# Mutational analysis of a minibinder against a four helix bundle protein

The target is a four helix bundle protein.

Target sequence: MSNVYTRNRKKTPFDVLANAEKLQDLVTLYVMNERYVPKKWRFMIGQDLIKKIDELNDNIIAANSIYAMSEQDLASRKAYAQKAIANGYQLQRKLSRLIRCVPSATAASLEEITSLLSQEIDDLKGWKKNDKIRAR

Starting binder sequence: DDPADLGYQNNLLLLVGHAQRDLRAARRAGSSEETIQKIRSGQERMAGFIDHPEIKAKAEAIMAQ

All structures and changes in binding described here are computational predictions, not laboratory measurements.

## 1. p.Leu14Glu

The first candidate places glutamate at binder Leu14, a residue of helix 1 that rests against target Arg93. Predicted affinity is far lower, and the starting design remains the running best. The variant cannot be placed reliably on the target, so its contacts are unknown. Although glutamate could in principle pair with arginine, a nonpolar side chain may suit this position better.

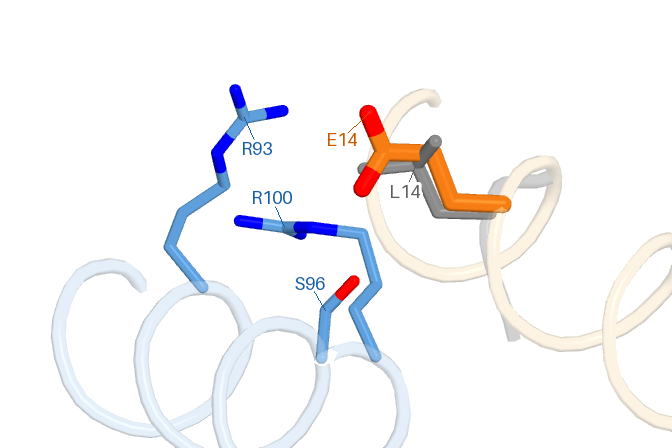
Mutation p.Leu14Glu is overlaid on the earlier pose, with the old side chain in gray, the new one in orange and target Arg93, Ser96 and Arg100 in blue. Throughout, dashed lines are the polar contacts of just the one model drawn; a bond that most other predictions lack is treated as absent in the text.

## 2. p.Asp5Glu

Binder Asp5, early in helix 1, forms a salt bridge with target Lys125, and this mutation lengthens it by one methylene group. Computed binding goes up, making this candidate the running best. Glu5 keeps the same salt bridge, and its longer reach probably lets the two charges meet in a more comfortable geometry.

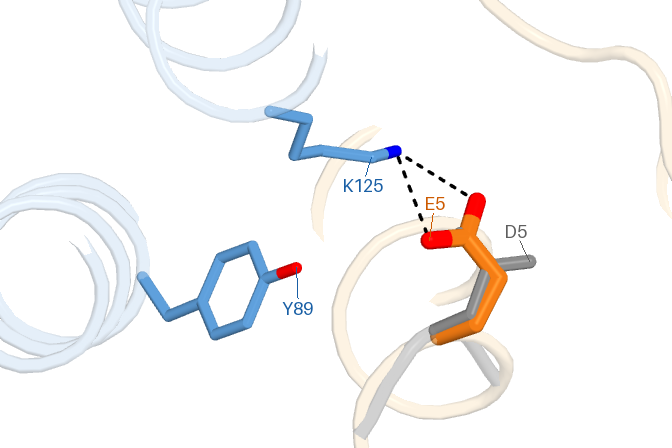
Mutation p.Asp5Glu is shown with target Tyr89 and Lys125.

## 3. p.Tyr8Ser

Serine replaces binder Tyr8, which lies against target Tyr89, Gln92 and Ile121 and hydrogen bonds to Asp122 and the backbone of Ser118. The change is predicted to be severely damaging and is not kept. Ser8 touches target Tyr89 and hydrogen bonds to Gln92, but reaches none of the other partners, while binder Asn11 loses its bonds to target Gln92 and Arg93. Serine is presumably too small to span the two target helices as tyrosine does.

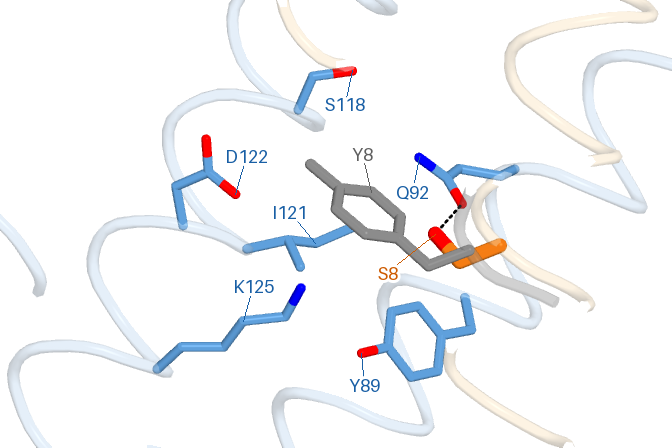
Target Tyr89, Gln92, Ser118, Ile121 and Asp122 are drawn around p.Tyr8Ser.

## 4. p.Leu14Glu

Glutamate is now tested at position 14 of the Glu5 binder, in which Leu14 only grazes target Ser96. This candidate underperforms badly in silico and is set aside. Glu14 finds no lasting partner, binder His18 loses its hydrogen bond to target Ser96, and binder Asp22 no longer rests on target Ala107. Since the leucine makes so little contact, the cost may be indirect, arising from how helix 1 sits.

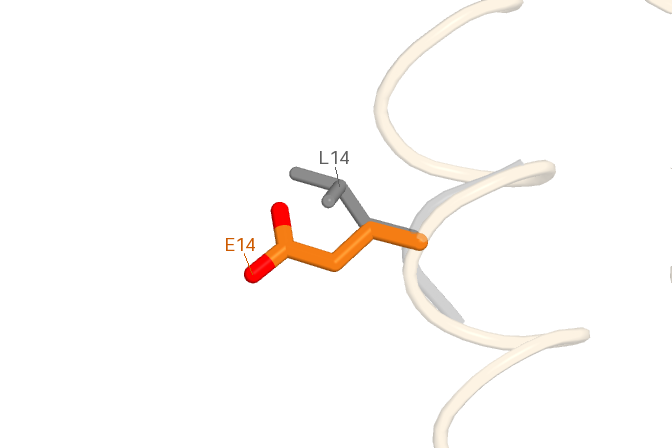
Mutation p.Leu14Glu is shown with the old binder overlaid on the new pose and no target residue near enough to draw.

## 5. p.Asn11Val

This mutation puts valine at binder Asn11, which contacts target Gln92 and Arg93 and hydrogen bonds to both, as well as to the backbone of Tyr89. Computed binding goes down sharply, so asparagine stays. Val11 touches only target Gln92, the hydrogen bonds of binder Tyr8 rearrange, and binder His18 loses its bond to target Ser96. A wholly nonpolar side chain seems a poor match for this polar patch.

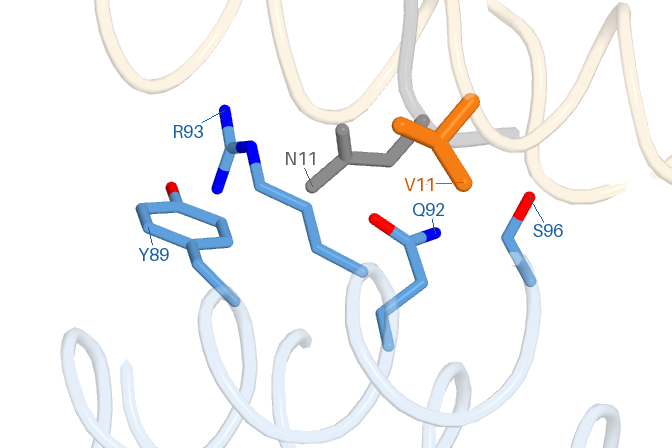
Mutation p.Asn11Val appears beside target Tyr89, Gln92, Arg93 and Ser96.

## 6. p.Glu5Asn

Binder Glu5, the salt bridge partner of target Lys125, becomes a shorter, neutral asparagine. The mutation is predicted to impair binding, and Glu5 is retained. Asn5 still reaches the lysine through a hydrogen bond, while binder Tyr8 and Asn11 change some of their bonding partners. The lost charge attraction is the likeliest cause.

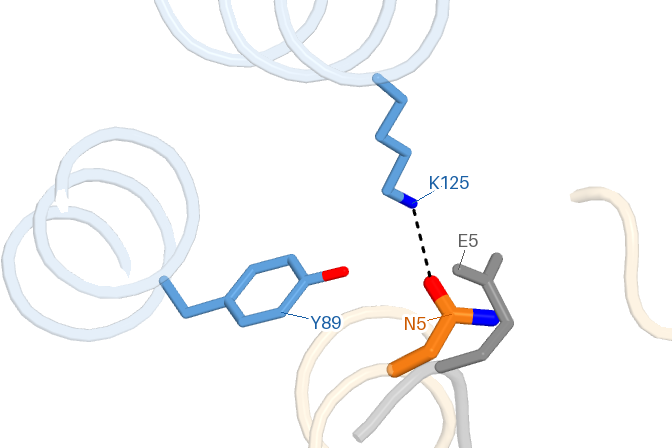
Target Tyr89 and Lys125 accompany p.Glu5Asn in this view.

## 7. p.Tyr8Leu

Leucine takes the place of binder Tyr8, which links target Tyr89 and Gln92 on one helix with Ser118, Ile121 and Asp122 on the next. Predicted affinity is much lower, leaving the running best unchanged. No dependable bound structure emerges. Together with the serine result, this suggests that the site needs the reach and flat surface of a ring, which hydrophobicity alone cannot replace.

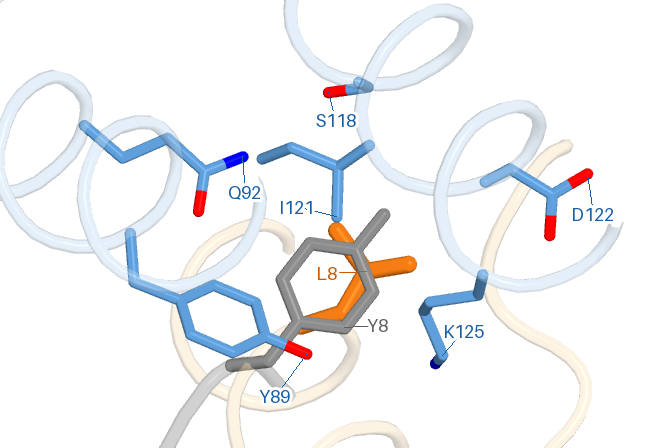
Mutation p.Tyr8Leu is shown among target Tyr89, Gln92, Ser118, Ile121 and Asp122.

## 8. p.Ala19Tyr

Further along helix 1, binder Ala19 makes only glancing contact with target Ala107, and this candidate enlarges it to tyrosine. The mutation is predicted to be advantageous and joins Glu5 in the running best. Tyr19 lies against target Ala107 and Glu111. Its ring probably covers surface that the methyl group of alanine leaves open.

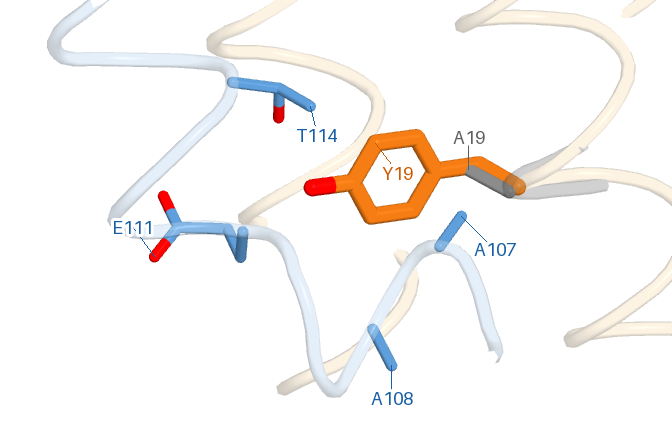
Target Ala107, Ala108, Glu111 and Thr114 are drawn with p.Ala19Tyr.

## 9. p.Tyr19Lys

Binder Tyr19, resting on target Ala107 and Glu111, is next exchanged for lysine. Computed binding goes down steeply, and tyrosine is kept. The modelled complex is too uncertain to show whether lysine meets the target glutamate. A flexible, charged chain is apparently no substitute for a broad packing surface, even with an opposite charge nearby.

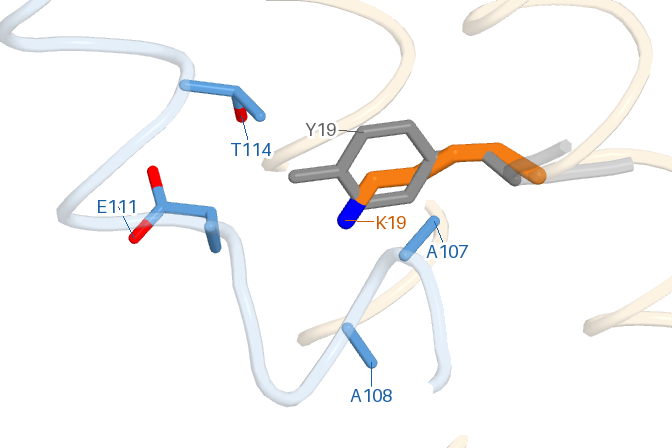
Mutation p.Tyr19Lys is overlaid on the earlier pose beside target Ala107, Ala108, Glu111 and Thr114.

## 10. p.Asn11Val

With Tyr19 now in the binder, valine again replaces Asn11, which hydrogen bonds to target Gln92, Arg93 and the Tyr89 backbone. The mutation is predicted to be highly damaging and is discarded. Val11 contacts target Gln92 and Arg93 without hydrogen bonding, binder Tyr8 loses its bond to target Asp122, and binder His18 loses its packing against target Ser96. Similar outcomes in two backgrounds support a mismatch between valine and these polar neighbors.

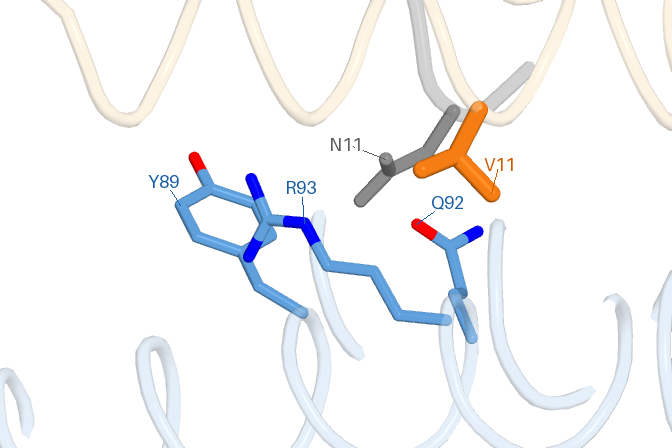
Mutation p.Asn11Val is shown with target Tyr89, Gln92 and Arg93.

## 11. p.Phe49Asn

On helix 2, binder Phe49 covers target Ser115, Ser118 and Gln119, and here it becomes asparagine. The candidate underperforms the running best in silico and is dropped. Asn49 makes a hydrogen bond to target Ser118 but gives up the packing. Although these target residues are polar, broad coverage by a ring appears to be worth more than that bond.

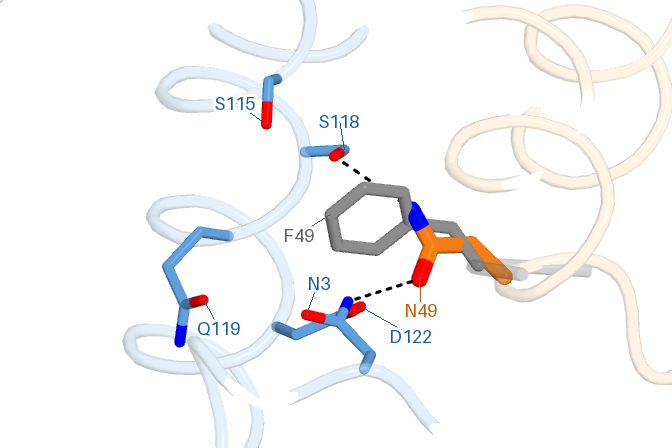
Target Ser115, Ser118, Gln119 and Asp122 are drawn around p.Phe49Asn.

## 12. p.Asn11Trp

Tryptophan is introduced at binder Asn11, amid its hydrogen bonds to target Tyr89, Gln92 and Arg93. Predicted affinity is far lower, so the running best stands. Trp11 contacts target Gln92, Arg93 and Thr114 and bonds to Ser96 and the Gln92 backbone. However, binder Tyr8 loses its packing on target Ile121 and its bonds to Ser118 and Asp122. The bulky indole probably gains its contacts at the expense of the neighboring tyrosine.

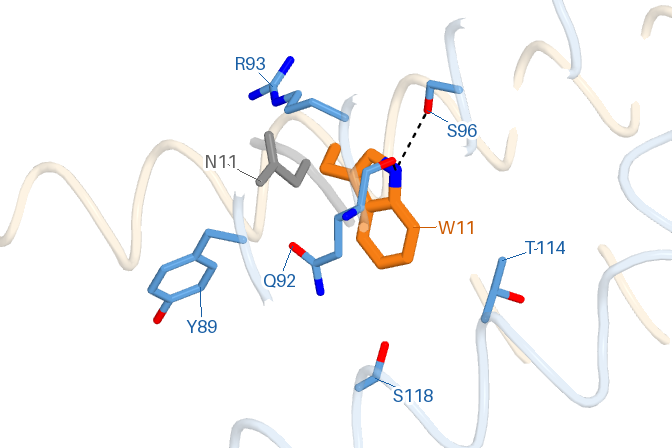
Mutation p.Asn11Trp appears with target Tyr89, Gln92, Arg93, Ser96, Thr114 and Ser118.

## 13. p.Arg21Trp

Binder Arg21, which hydrogen bonds to the backbone of target Ile99, is changed to tryptophan. The mutation is predicted to be tolerated, with essentially no change in binding, and is not carried forward. Trp21 leans on target Ile99 and Arg100, so the added packing may roughly offset the lost bond.

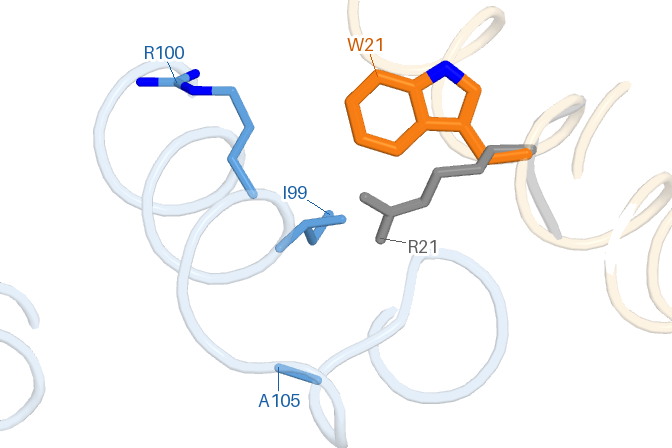
Mutation p.Arg21Trp is shown beside target Ile99, Arg100 and Ala105.

## 14. p.His18Val

Valine replaces binder His18, which hydrogen bonds to target Ser96 and sits against Ser96, Ile99 and Arg100. Computed binding stays about level, and the running best keeps histidine. Val18 merely brushes target Ile99 and Ala107, while binder Ala4 and Glu5 gain contacts with target Tyr89. These gains may compensate, or the histidine may contribute less than its contacts imply.

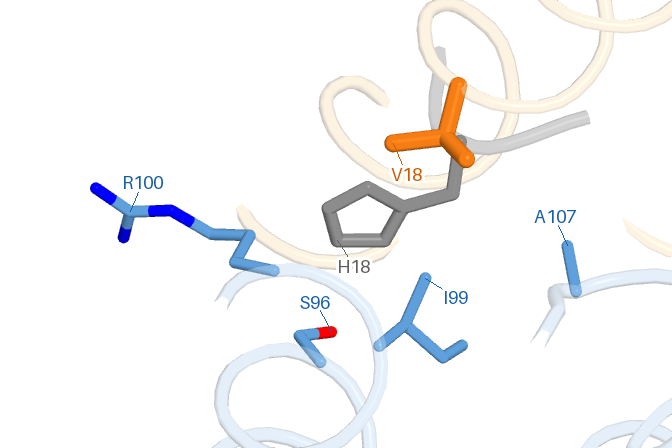
Target Ser96, Ile99, Arg100 and Ala107 are drawn with p.His18Val.

## 15. p.Tyr8Phe

This mutation removes the hydroxyl through which binder Tyr8 bonds to target Asp122 and the Ser118 backbone. It is predicted to impair binding and is not adopted. Phe8 preserves the ring's contacts with target Tyr89, Gln92, Ile121 and Asp122, but has no hydrogen bonds to the target. The penalty is milder than with serine or leucine, suggesting that both ring and hydroxyl contribute.

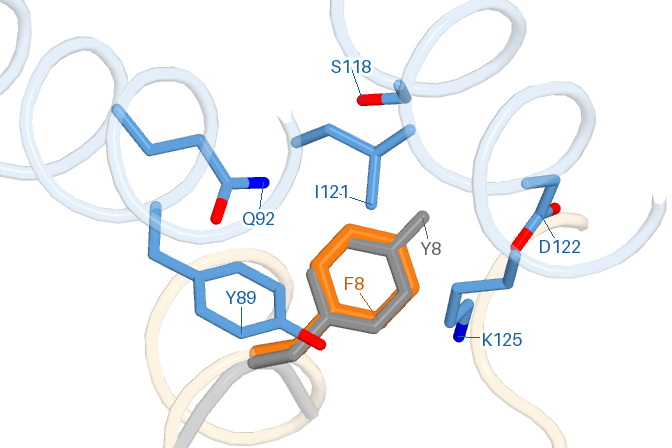
Mutation p.Tyr8Phe is shown among target Tyr89, Gln92, Ser118, Ile121 and Asp122.

## 16. p.Asn11Thr

Threonine is substituted for binder Asn11, the hydrogen bond partner of target Gln92, Arg93 and the Tyr89 backbone. The candidate outperforms the running best in silico and succeeds it. Thr11 lies against target Gln92 and Arg93 without those bonds. Binder Ala4 and Glu5 engage target Tyr89, and binder Tyr8 trades its earlier hydrogen bonds for one to the side chain of target Ser118.

Valine has nearly the same shape and makes similar contacts, so contacts alone do not explain the opposite outcomes. The threonine hydroxyl may make a compact side chain more compatible with these polar surroundings.

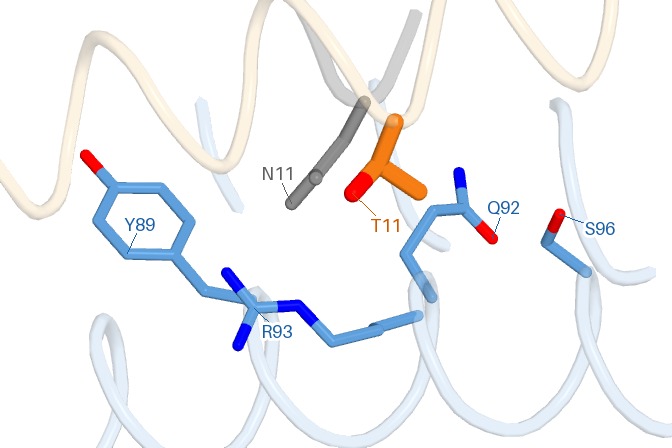
Target Tyr89, Gln92, Arg93 and Ser96 are drawn around p.Asn11Thr.

## 17. p.Gly7Leu

Binder Gly7 scarcely reaches target Arg93, and this candidate gives it a leucine side chain. Predicted affinity is lower, so glycine remains. Leu7 rests on target Arg93, to which binder Thr11 now hydrogen bonds. Meanwhile, binder Ala4 and Glu5 release target Tyr89, and binder Tyr8 returns to its former bonds. The extra bulk seems to undo the arrangement that accompanies Thr11.

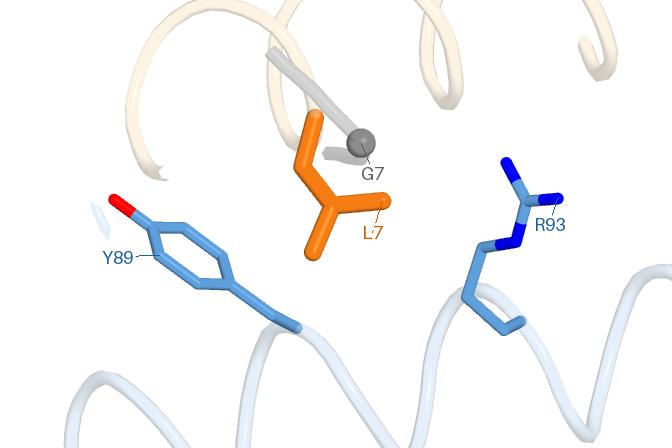
Mutation p.Gly7Leu appears beside target Tyr89 and Arg93.

## 18. p.Asp22Asn

Binder Asp22 hydrogen bonds to the backbone of target Ala107 and Ala108, and here it becomes its neutral counterpart, asparagine. The mutation is predicted to impair binding severely and is not kept. No trustworthy placement on the target is obtained. Because the two alanines begin a target helix, where backbone NH groups are exposed and carry partial positive charge, a carboxylate probably caps them much better than an amide.

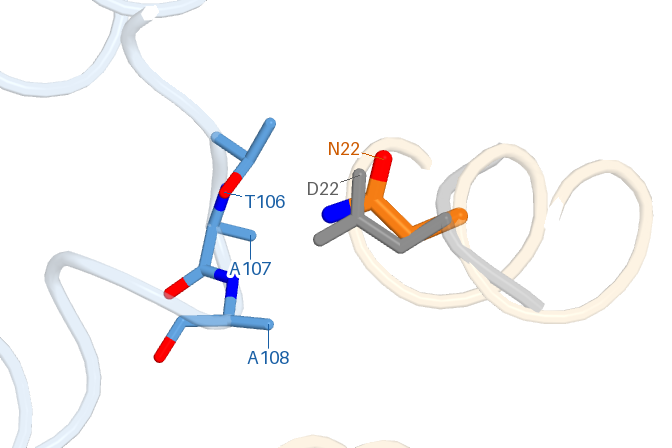
Mutation p.Asp22Asn is overlaid on the earlier pose with target Thr106, Ala107 and Ala108.

## The final design and the target's preferences

The best design overall is p.Asp5Glu+p.Asn11Thr+p.Ala19Tyr. Its interface is modelled with confidence, and its predicted affinity is far higher than that of the starting binder.

Final binder sequence: DDPAELGYQNTLLLLVGHYQRDLRAARRAGSSEETIQKIRSGQERMAGFIDHPEIKAKAEAIMAQ

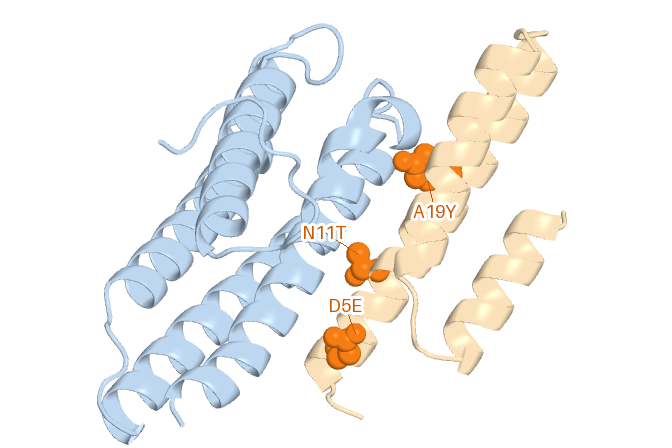
The final complex is shown with the target in pale blue, the binder in pale orange and the side chains of p.Asp5Glu+p.Asn11Thr+p.Ala19Tyr as orange spheres.

The predictions favor an acidic residue toward each end of binder helix 1, with Glu5 facing target Lys125 and Asp22 meeting the backbone of target Ala107 and Ala108. They also favor aromatic coverage: binder Tyr8 spans two target helices with its ring and hydroxyl, Tyr19 covers target Ala107 and Glu111, and Phe49 covers target Ser118 and Gln119. Binder position 11 does best with a small polar side chain, threonine ahead of asparagine. Positions 18 and 21 each tolerate the one substitution examined, while binder Leu15, Arg45 and Met46 contact the target but remain untested.

The binder changes that the predictions disfavor are neutralizing position 5 or 22, removing the ring at 8, 19 or 49, placing valine or tryptophan at 11, enlarging Gly7 to leucine, and introducing glutamate at 14. New local contacts do not guarantee higher predicted affinity, particularly when a larger side chain disturbs those of its neighbors.